# Side-chain changes in a minibinder against a Flavobacterium DUF4843 protein

The binder covered one face of a β-sheet in the target, a DUF4843 domain-containing protein from Flavobacterium, along with a strand and helix near the target's N-terminus. The 92-residue minibinder met this surface mainly through its four strands and second helix.

Target sequence: MKKIVYLLIVSITLYSCTDDVSFNSPSFQGVKDGQVWRASDARVIVNKNGAYTIEAYTQFEVVKFEISSGAVGTRIFGVSNANKVSYQTTIDGTTQSFSTGIGAGSGELKITESPAVSGKLSGTFKFIVVNSNGDKSGFTNGVIYSIPIK

Starting binder sequence: GKIILDIHFKKDPDDGSISAMLAVWRGAPGDELADDEVYMVDTVDDLIDEVKDLPGISDARKDRIIAVIKLVEDLMVENPDIDSGFLRFNIN

The two are predicted to dock like this:
């Protein structure tokens, strides 16, 4: 990044009290357990049964939504198996998995741009996922913007 | 209450037009899962109009946010290698 552009970005954050500025990052991000979480890659997949899978990755982590349709509207987690979210991390070959299920976890995915209509998915999310030990992990302030079907 | 504005910008690869998504997160202090409002807009001018209409944010703060939005638009127009942008404002 050129010195002039860096100085402009620093000036923007100081002048406006902007908490974060970034360019050319995937628009799938949120706050995980109080820490900013940004995907390095994300994709939307239409499964053979017409359901959708949304996957987002960092080097060692996967967030995955499994939803019954891509229509505009809100999907509720923690009440049925029709809509699920999971978070998986692998550290030194050991995988930890957290998910929602019937009576486990909570949250929502709100779709504002339907991939079935435009070929791209946008929306917001927040959720709490649990592991088999009852430990919890939470995402807030989740945003997905214009992720194309793969 | 706590207000967070997330603004995502995307440049159309074919015609270079800039569209945006504004997500507004509102919650009581200490609220782990804040409510959200989402505005999908086709132009930066429409984004600015939405920011002007947001309740609970002072006109002075809105003016500073709008100035940053315009600067991001200018950077994306002037720099062909910038295809997308993101801004977050934390408003207490």
């Amino acid at each position: 990044m050129k010195k002039i552009v860096y100085l402009l970005i620093v000036s923007i954050t100081l002048y406006s009290c902007t908490d974060d500025v970034s360019f050319n990052s995937p628009s799938f991000q949120g706050v995980k357990d109080g820490q900013v979480w940004r995907a390095s890659d994300a994709r939307v997949i239409v499964n053979k049964n017409g359901a959708y899978t949304i996957e987002a990755y960092t080097q060692f982590e996967v967030v995955k939504f499994e939803i019954s349709s891509g229509a505009v509207g809100t999907r509720i987690f923690g009440v049925s198996n029709a809509n699920k979210v999971s978070y998986q991390t692998t550290i030194d070959g050991t995988t930890q998995s957290f998910s929602t299920g019937i009576g486990a976890g909570s949250g929502e995915l709100k779709i504002t741009e339907s991939p079935a209509v435009s070929g791209k998915l946008s929306g917001t999310f927040k959720f709490i996922v649990v592991n088999s030990n009852g430990d919890k992990s939470g995402f807030t302030n989740g945003v997905i913007y214009s992720i194309p079907i793969k | 209450g706590k207000i967070i504005l997330d603004i995502h910008f995307k440049k159309d690869p074919d015609d270079g037009s800039i569209s945006a998504m504004l997500a507004v997160w509102r919650g009581a202090p200490g609220d782990e899962l804040a409510d959200d409002e989402v505005y999908m807009v086709d132009t930066v001018d429409d984004l600015i109009d939405e920011v002007k209409d947001l309740p609970g944010i002072s006109d002075a703060r809105k003016d500073r946010i709008i100035a940053v939005i315009k600067l991001v638009e200018d950077l994306m127009v002037e720099n062909p290698d910038i295809d997308s942008g993101f801004l977050r404002f934390n408003i207490n």

All structures and effects on binding were computed from a model's assessment of the interface, and none was measured. Each design was built from and compared with the best so far, called the reference.

## I4N, K10Y and N90H

For I4N, K10Y and N90H together, the model predicted greatly impaired binding. Binder Lys10 had rested against target Tyr145 and Ser146, whereas tyrosine kept only Tyr145. His90 lacked the hydrogen bond that Asn90 had made to target Asp19, and Asn4 lost a marginal contact with target Asn141. No change could be blamed individually, and the start remained the reference.

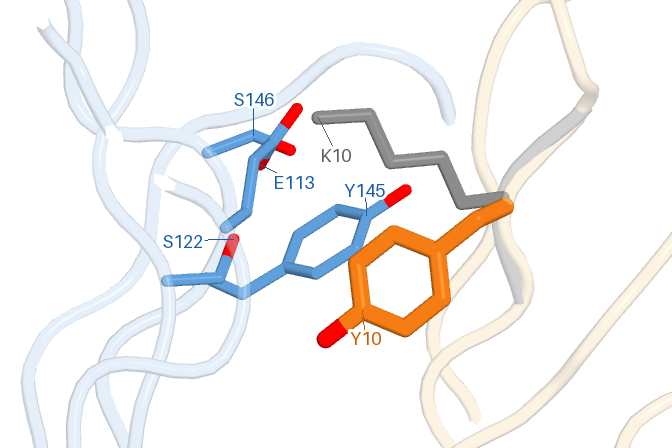
K10Y near target Tyr145 and Ser146, with the old binder laid onto the new pose, the old side chain gray, the new one orange and target residues blue. Each close-up shows one of several predicted models, with close polar atoms joined by dashes; the text follows the consensus of the predictions, so the two can differ.

## L71I, L75E and L87I

The L71I, L75E and L87I variant was predicted to engage the target less strongly than the reference did. In the binder's second helix, Ile71 reached target Leu8 as well as Ile12, and Glu75 lay against target Phe23. In strand 4, Ile87 only grazed target Val21, where leucine had packed. A carboxylate beside an aromatic ring, or the looser strand contact, may have been costly.

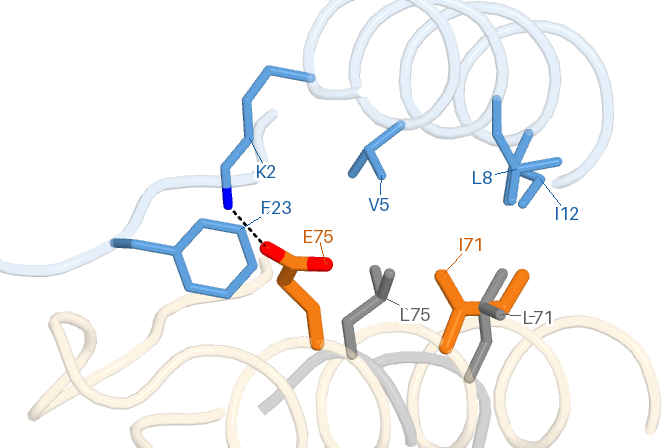
L75E and L71I with target Leu8, Ile12 and Phe23.

## V68K, L75V and F89A

With V68K, L75V and F89A, recognition of the target was expected to improve. Binder position 68, in the second helix, exchanged a nonpolar contact with target Ile12 for a salt bridge to Asp19. Val75 settled against target Val10 and Phe23, while Ala89 gave up packing on target Thr18. Charge pairing plausibly helped, although it was not tested alone. All three changes were carried forward.

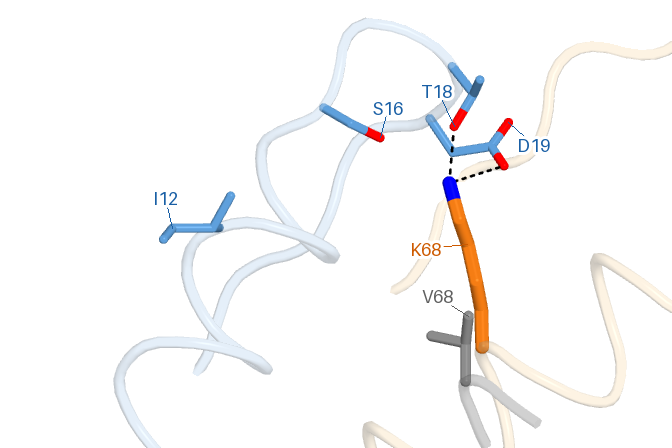
V68K with target Ile12, Ser16, Thr18 and Asp19.

## A20K

Model output for A20K indicated severely impaired binding. In binder strand 2, the Ala20 backbone had hydrogen-bonded to target Tyr145. The variant could not be placed reliably on the target, so no new contacts explained the result, though a long, charged side chain may not fit here.

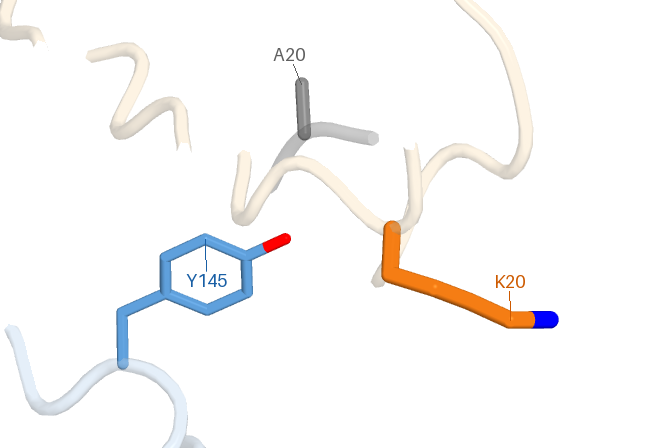
A20K laid onto the earlier design's pose, beside target Tyr145.

## G27Y and A34G

The G27Y and A34G design engaged the target more strongly than the reference in the prediction. Binder Gly27, in strand 2, had made no steady contact, whereas tyrosine hydrogen-bonded to target Thr140 and Asn141. Loop residue Gly34 retained alanine's backbone bond to target Lys126. The tyrosine's reach, a more flexible loop or both may have helped, and this design became the reference.

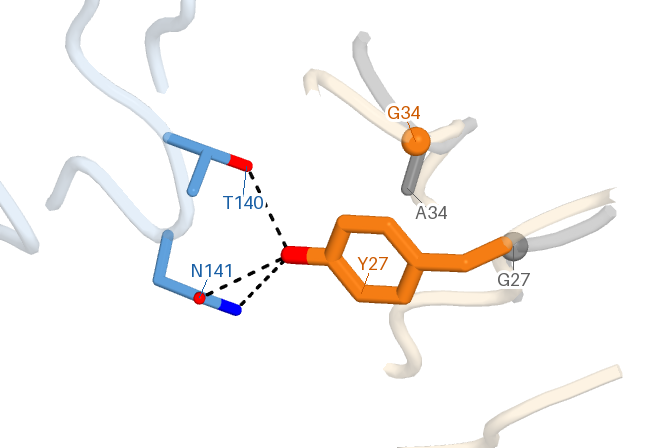
A34G and G27Y with target Thr140 and Asn141.

## A89F

After A89F, recognition was predicted to continue essentially unaltered. Binder Ala89 had only brushed target Asp19, and the restored phenylalanine merely skimmed Thr18 and Asp19. This suggested that the earlier gain owed more to position 68 or 75. The reference kept Ala89.

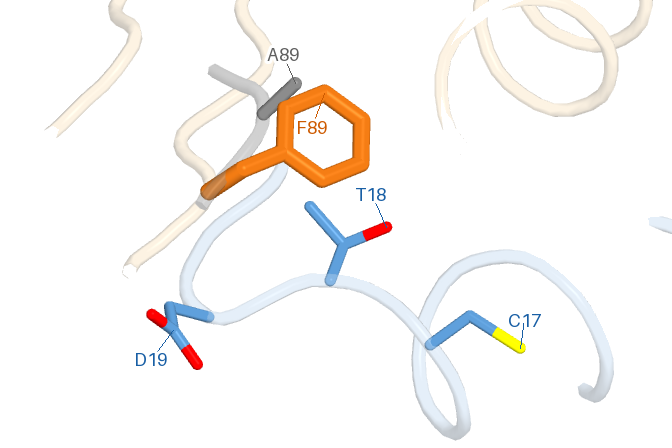
A89F with target Cys17, Thr18 and Asp19.

## A23L and L87M

The model reported impaired binding for A23L with L87M. In binder strand 2, Leu23 packed against target Thr124 and Val143, where alanine had scarcely reached Thr124. Met87 stayed as peripheral as leucine had been. However, binder Tyr27 and Leu33 lost their hydrogen bonds to target Thr140, perhaps because added bulk displaced them.

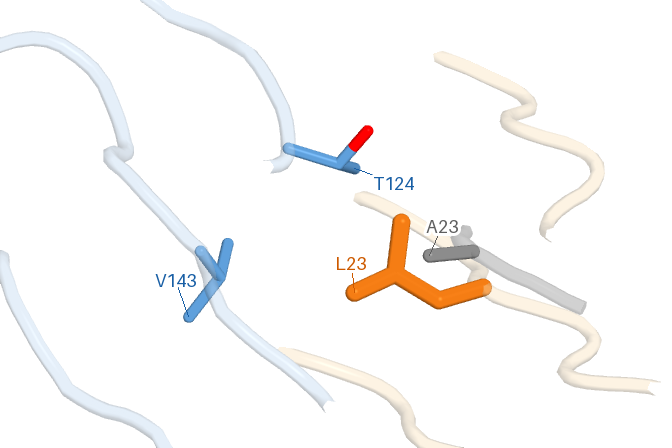
A23L with target Thr124 and Val143.

## H8A

The H8A variant was computed to engage the target more strongly than the reference did. Binder His8, in strand 1, had touched target Gln29, Val143 and Tyr145, and alanine kept only Tyr145. In exchange, binder Asp6 gained packing on target Val143, binder Trp25 on target Thr124, and the binder's Ala20 backbone bonded to target Tyr145. A small side chain apparently let the surrounding sheet seat better. Ala8 was carried forward.

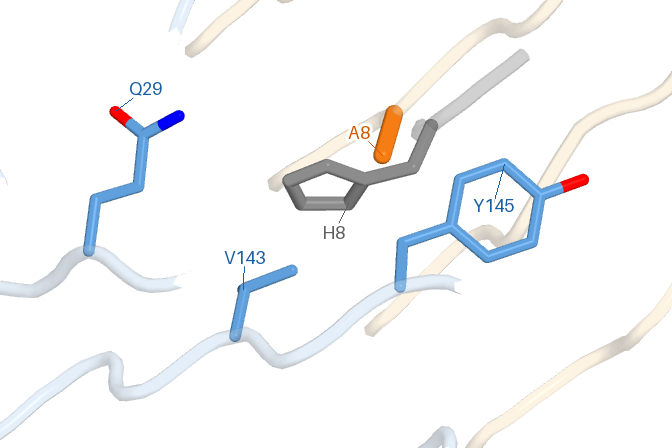
H8A with target Gln29, Val143 and Tyr145.

## F9R and L33F

With F9R and L33F, recognition was expected to deteriorate sharply. Binder Leu33 had lain across target Lys126, Phe127 and Ile128, while Phe9 in strand 1 had hardly met target Tyr145. The model found no dependable arrangement for the new complex. Arginine may have disturbed the binder's own fold, but the cause remained unresolved.

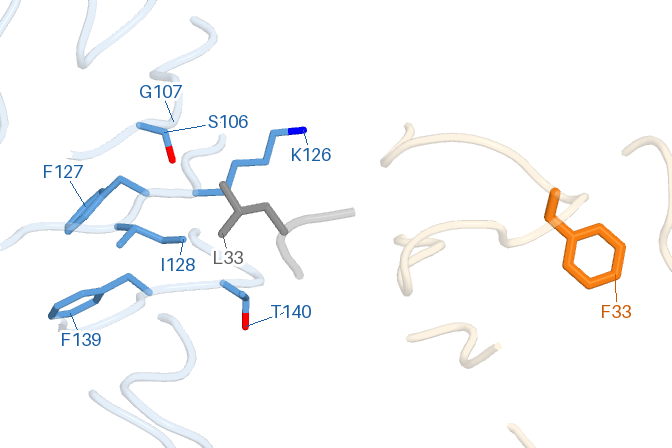
L33F laid onto the earlier design's pose, near target Lys126, Phe127 and Ile128.

## F86V

For F86V, the computed result was impaired binding. This strand 4 position of the binder kept its backbone pairing with target Ser22 and its contact with Gln29. Valine added packing on Ser22 but no longer reached target Val143, suggesting that the larger ring usefully spanned the distance to that nonpolar side chain.

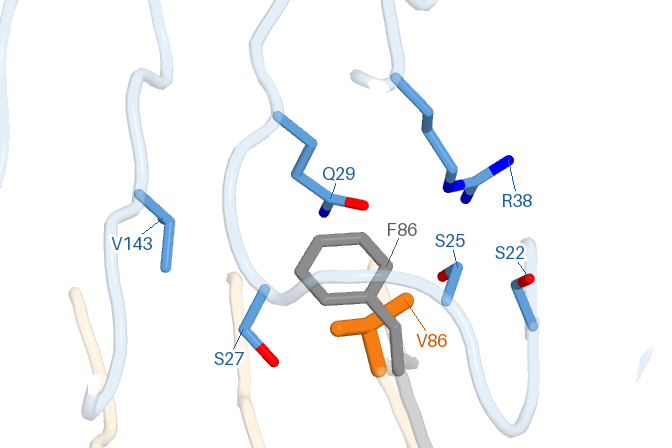
F86V with target Ser22, Gln29 and Val143.

## N90I

The N90I variant was predicted to engage the target about as strongly as the reference did. Near the binder's C-terminus, Asn90 had hydrogen-bonded to target Thr18 and Asp19, which isoleucine touched only lightly. Those bonds seemed to contribute little, and the reference stayed as it was.

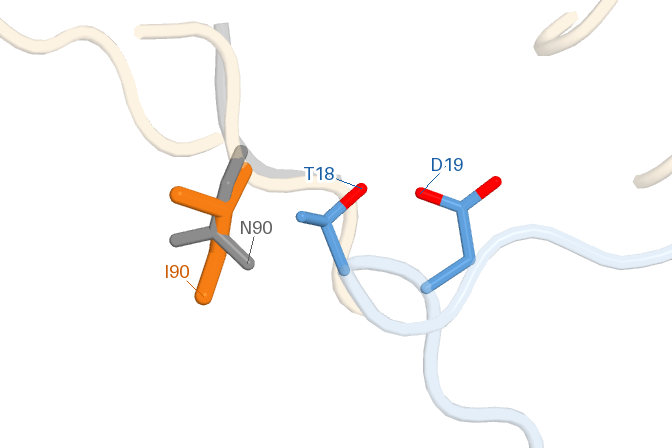
N90I with target Thr18 and Asp19.

## A8W

With A8W, modelled recognition deteriorated. Binder Ala8 had met only target Tyr145, whereas tryptophan also spread over Ser25, Pro26, Ser27, Gln29 and Val143. Yet binder Ser19 and Ala20 lost their hydrogen bonds to target Tyr145, and binder Trp25 left target Thr124. As with histidine, bulk here appeared to buy local contact at the expense of the neighboring strand.

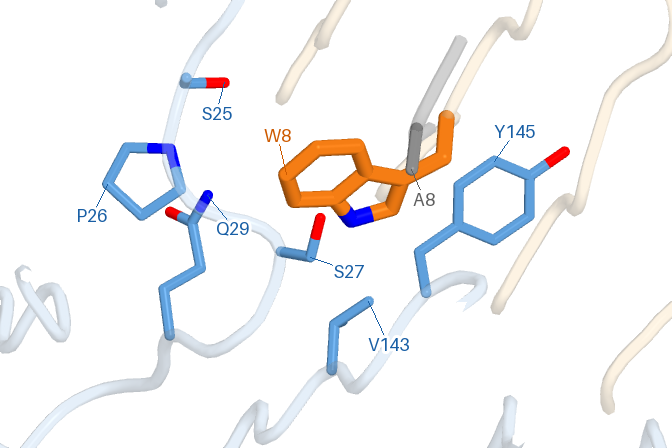
A8W with target Ser25, Pro26, Ser27, Gln29, Val143 and Tyr145.

## A8L, Y27F and D36L

Model output for A8L, Y27F and D36L showed greatly impaired binding. In binder strand 3, Leu36 still lay on target Thr124 but lacked aspartate's hydrogen bond to it and salt bridge to target Lys110. Phe27, without a hydroxyl, rested on target Thr140 and lost the bond to Asn141. Leu8 added contact with target Val143. Lost polar pairing probably mattered, though bulk at position 8 may also have contributed.

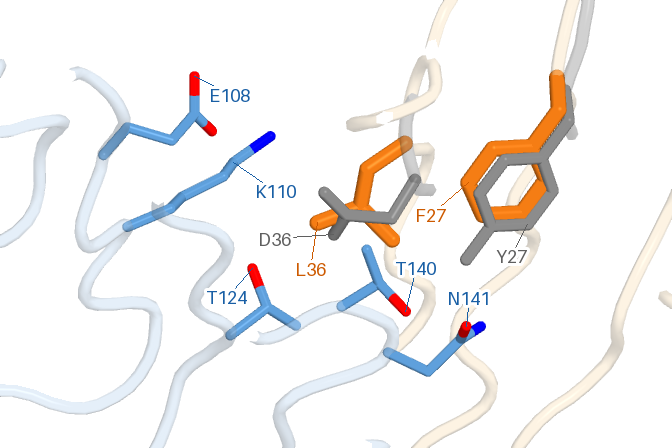
D36L and Y27F with target Lys110, Thr124, Thr140 and Asn141.

## L33Y

The L33Y design roughly matched the reference in predicted strength. In the binder's loop, tyrosine kept leucine's contact with target Ile128 and traded Lys126 and Phe127 for Thr140. The exchange appeared even, and Leu33 was retained.

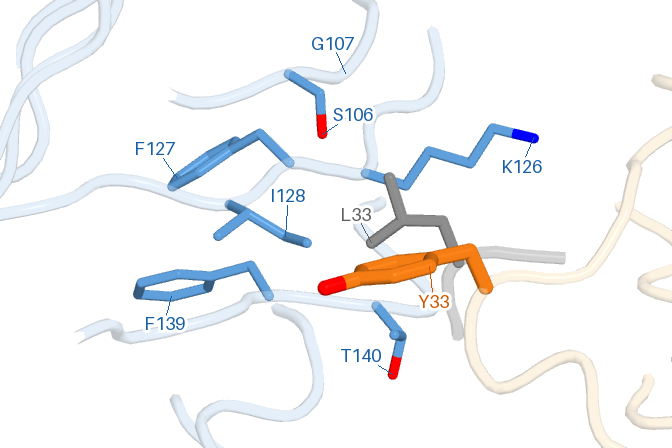
L33Y with target Lys126, Phe127, Ile128 and Thr140.

## G34D, D36W and K68H

After G34D, D36W and K68H, recognition was predicted to deteriorate markedly. The binder shifted, and neither Asp34 nor Trp36 held a steady contact, removing their predecessors' bonds to target Lys126, Lys110 and Thr124. His68 hydrogen-bonded to target Asp19 in place of lysine's salt bridge. Charge pairing was thus lost at separate sites, whose shares could not be distinguished.

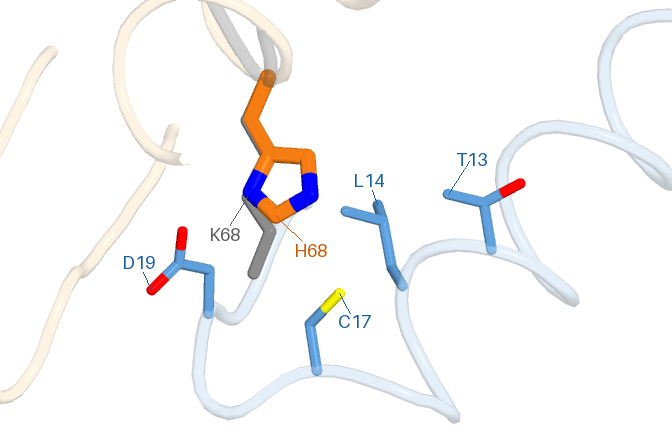
K68H near target Leu14 and Asp19, with the old binder laid onto the new pose.

## L71R and D81L

The model indicated essentially unaltered binding for L71R with D81L. Arg71 abandoned leucine's contact with target Leu14, which seemed dispensable. Binder loop position 81 bonded to target Asn24 through its backbone, as leucine did equally well. Neither change was kept.

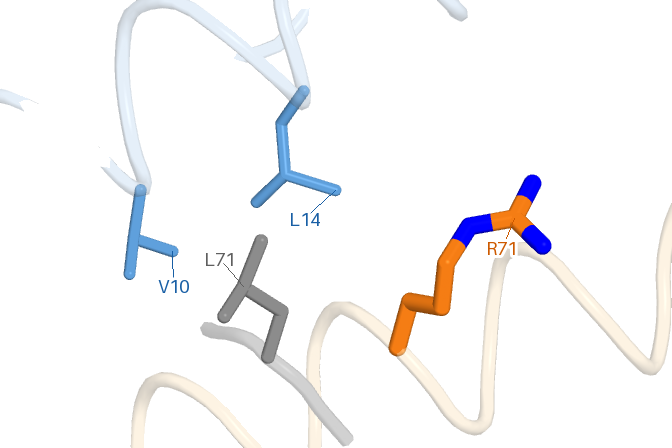
L71R with target Val10 and Leu14.

## W25F, L33D and L71K

The W25F, L33D and L71K variant was predicted to engage the target far less strongly than the reference did. Binder Trp25 had covered target Thr124, Lys126 and Asn141, whereas phenylalanine met Asn141 and Val143. Asp33 lost leucine's packing across target Lys126 to Ile128, Lys71 lost target Leu14, and binder Asp35 no longer paired with target Lys126. Because arginine had been tolerated at 71, the losses around Lys126 were the likelier cause.

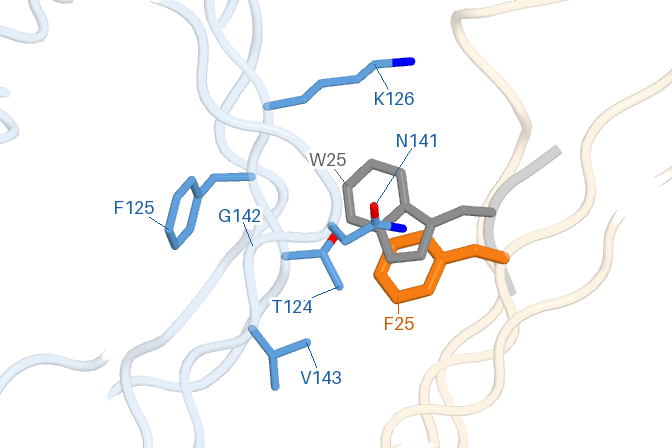
W25F with target Thr124, Lys126, Asn141 and Val143.

## The design with H8A, G27Y, A34G, V68K, L75V and F89A

The best design was the reference established by H8A, which carried these six changes and was predicted to bind far better than the start, with a confidently modelled interface.

Final binder sequence: GKIILDIAFKKDPDDGSISAMLAVWRYAPGDELGDDEVYMVDTVDDLIDEVKDLPGISDARKDRIIAKIKLVEDVMVENPDIDSGFLRANIN

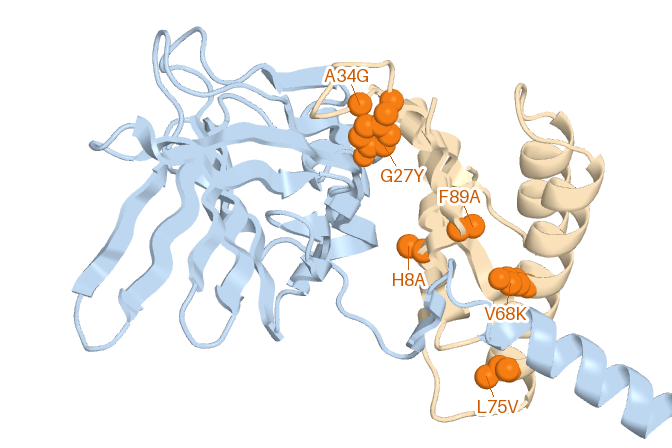
The whole final complex, with the target pale blue, the binder pale orange and side chains that differ from the start as orange spheres.

## What the target wants from a binder

The predictions favored a binder sheet seated closely on target Val143 and Tyr145, with a small residue at binder position 8, alanine at 20 and phenylalanine at 86. Binder strand 4 paired through its backbone with target Asp20, Ser22 and Asn24. Large, mostly nonpolar side chains at binder positions 25 and 33 suited the surface around target Lys126, while binder Val75 and its nonpolar neighbors covered target Phe23.

The favored designs also matched polar partners: binder Asp36 with target Lys110 and Thr124, binder Asp35 with target Lys126, binder Tyr27 with target Asn141, and binder Lys68 with target Asp19. None of these pairings was tested alone.

The predictions argued against bulk at binder position 8, lysine at 20 and valine at 86 and, less directly, against hydrophobic replacements at 36 and acids at 33 or 75. Positions 71, 81, 89 and 90 appeared more tolerant.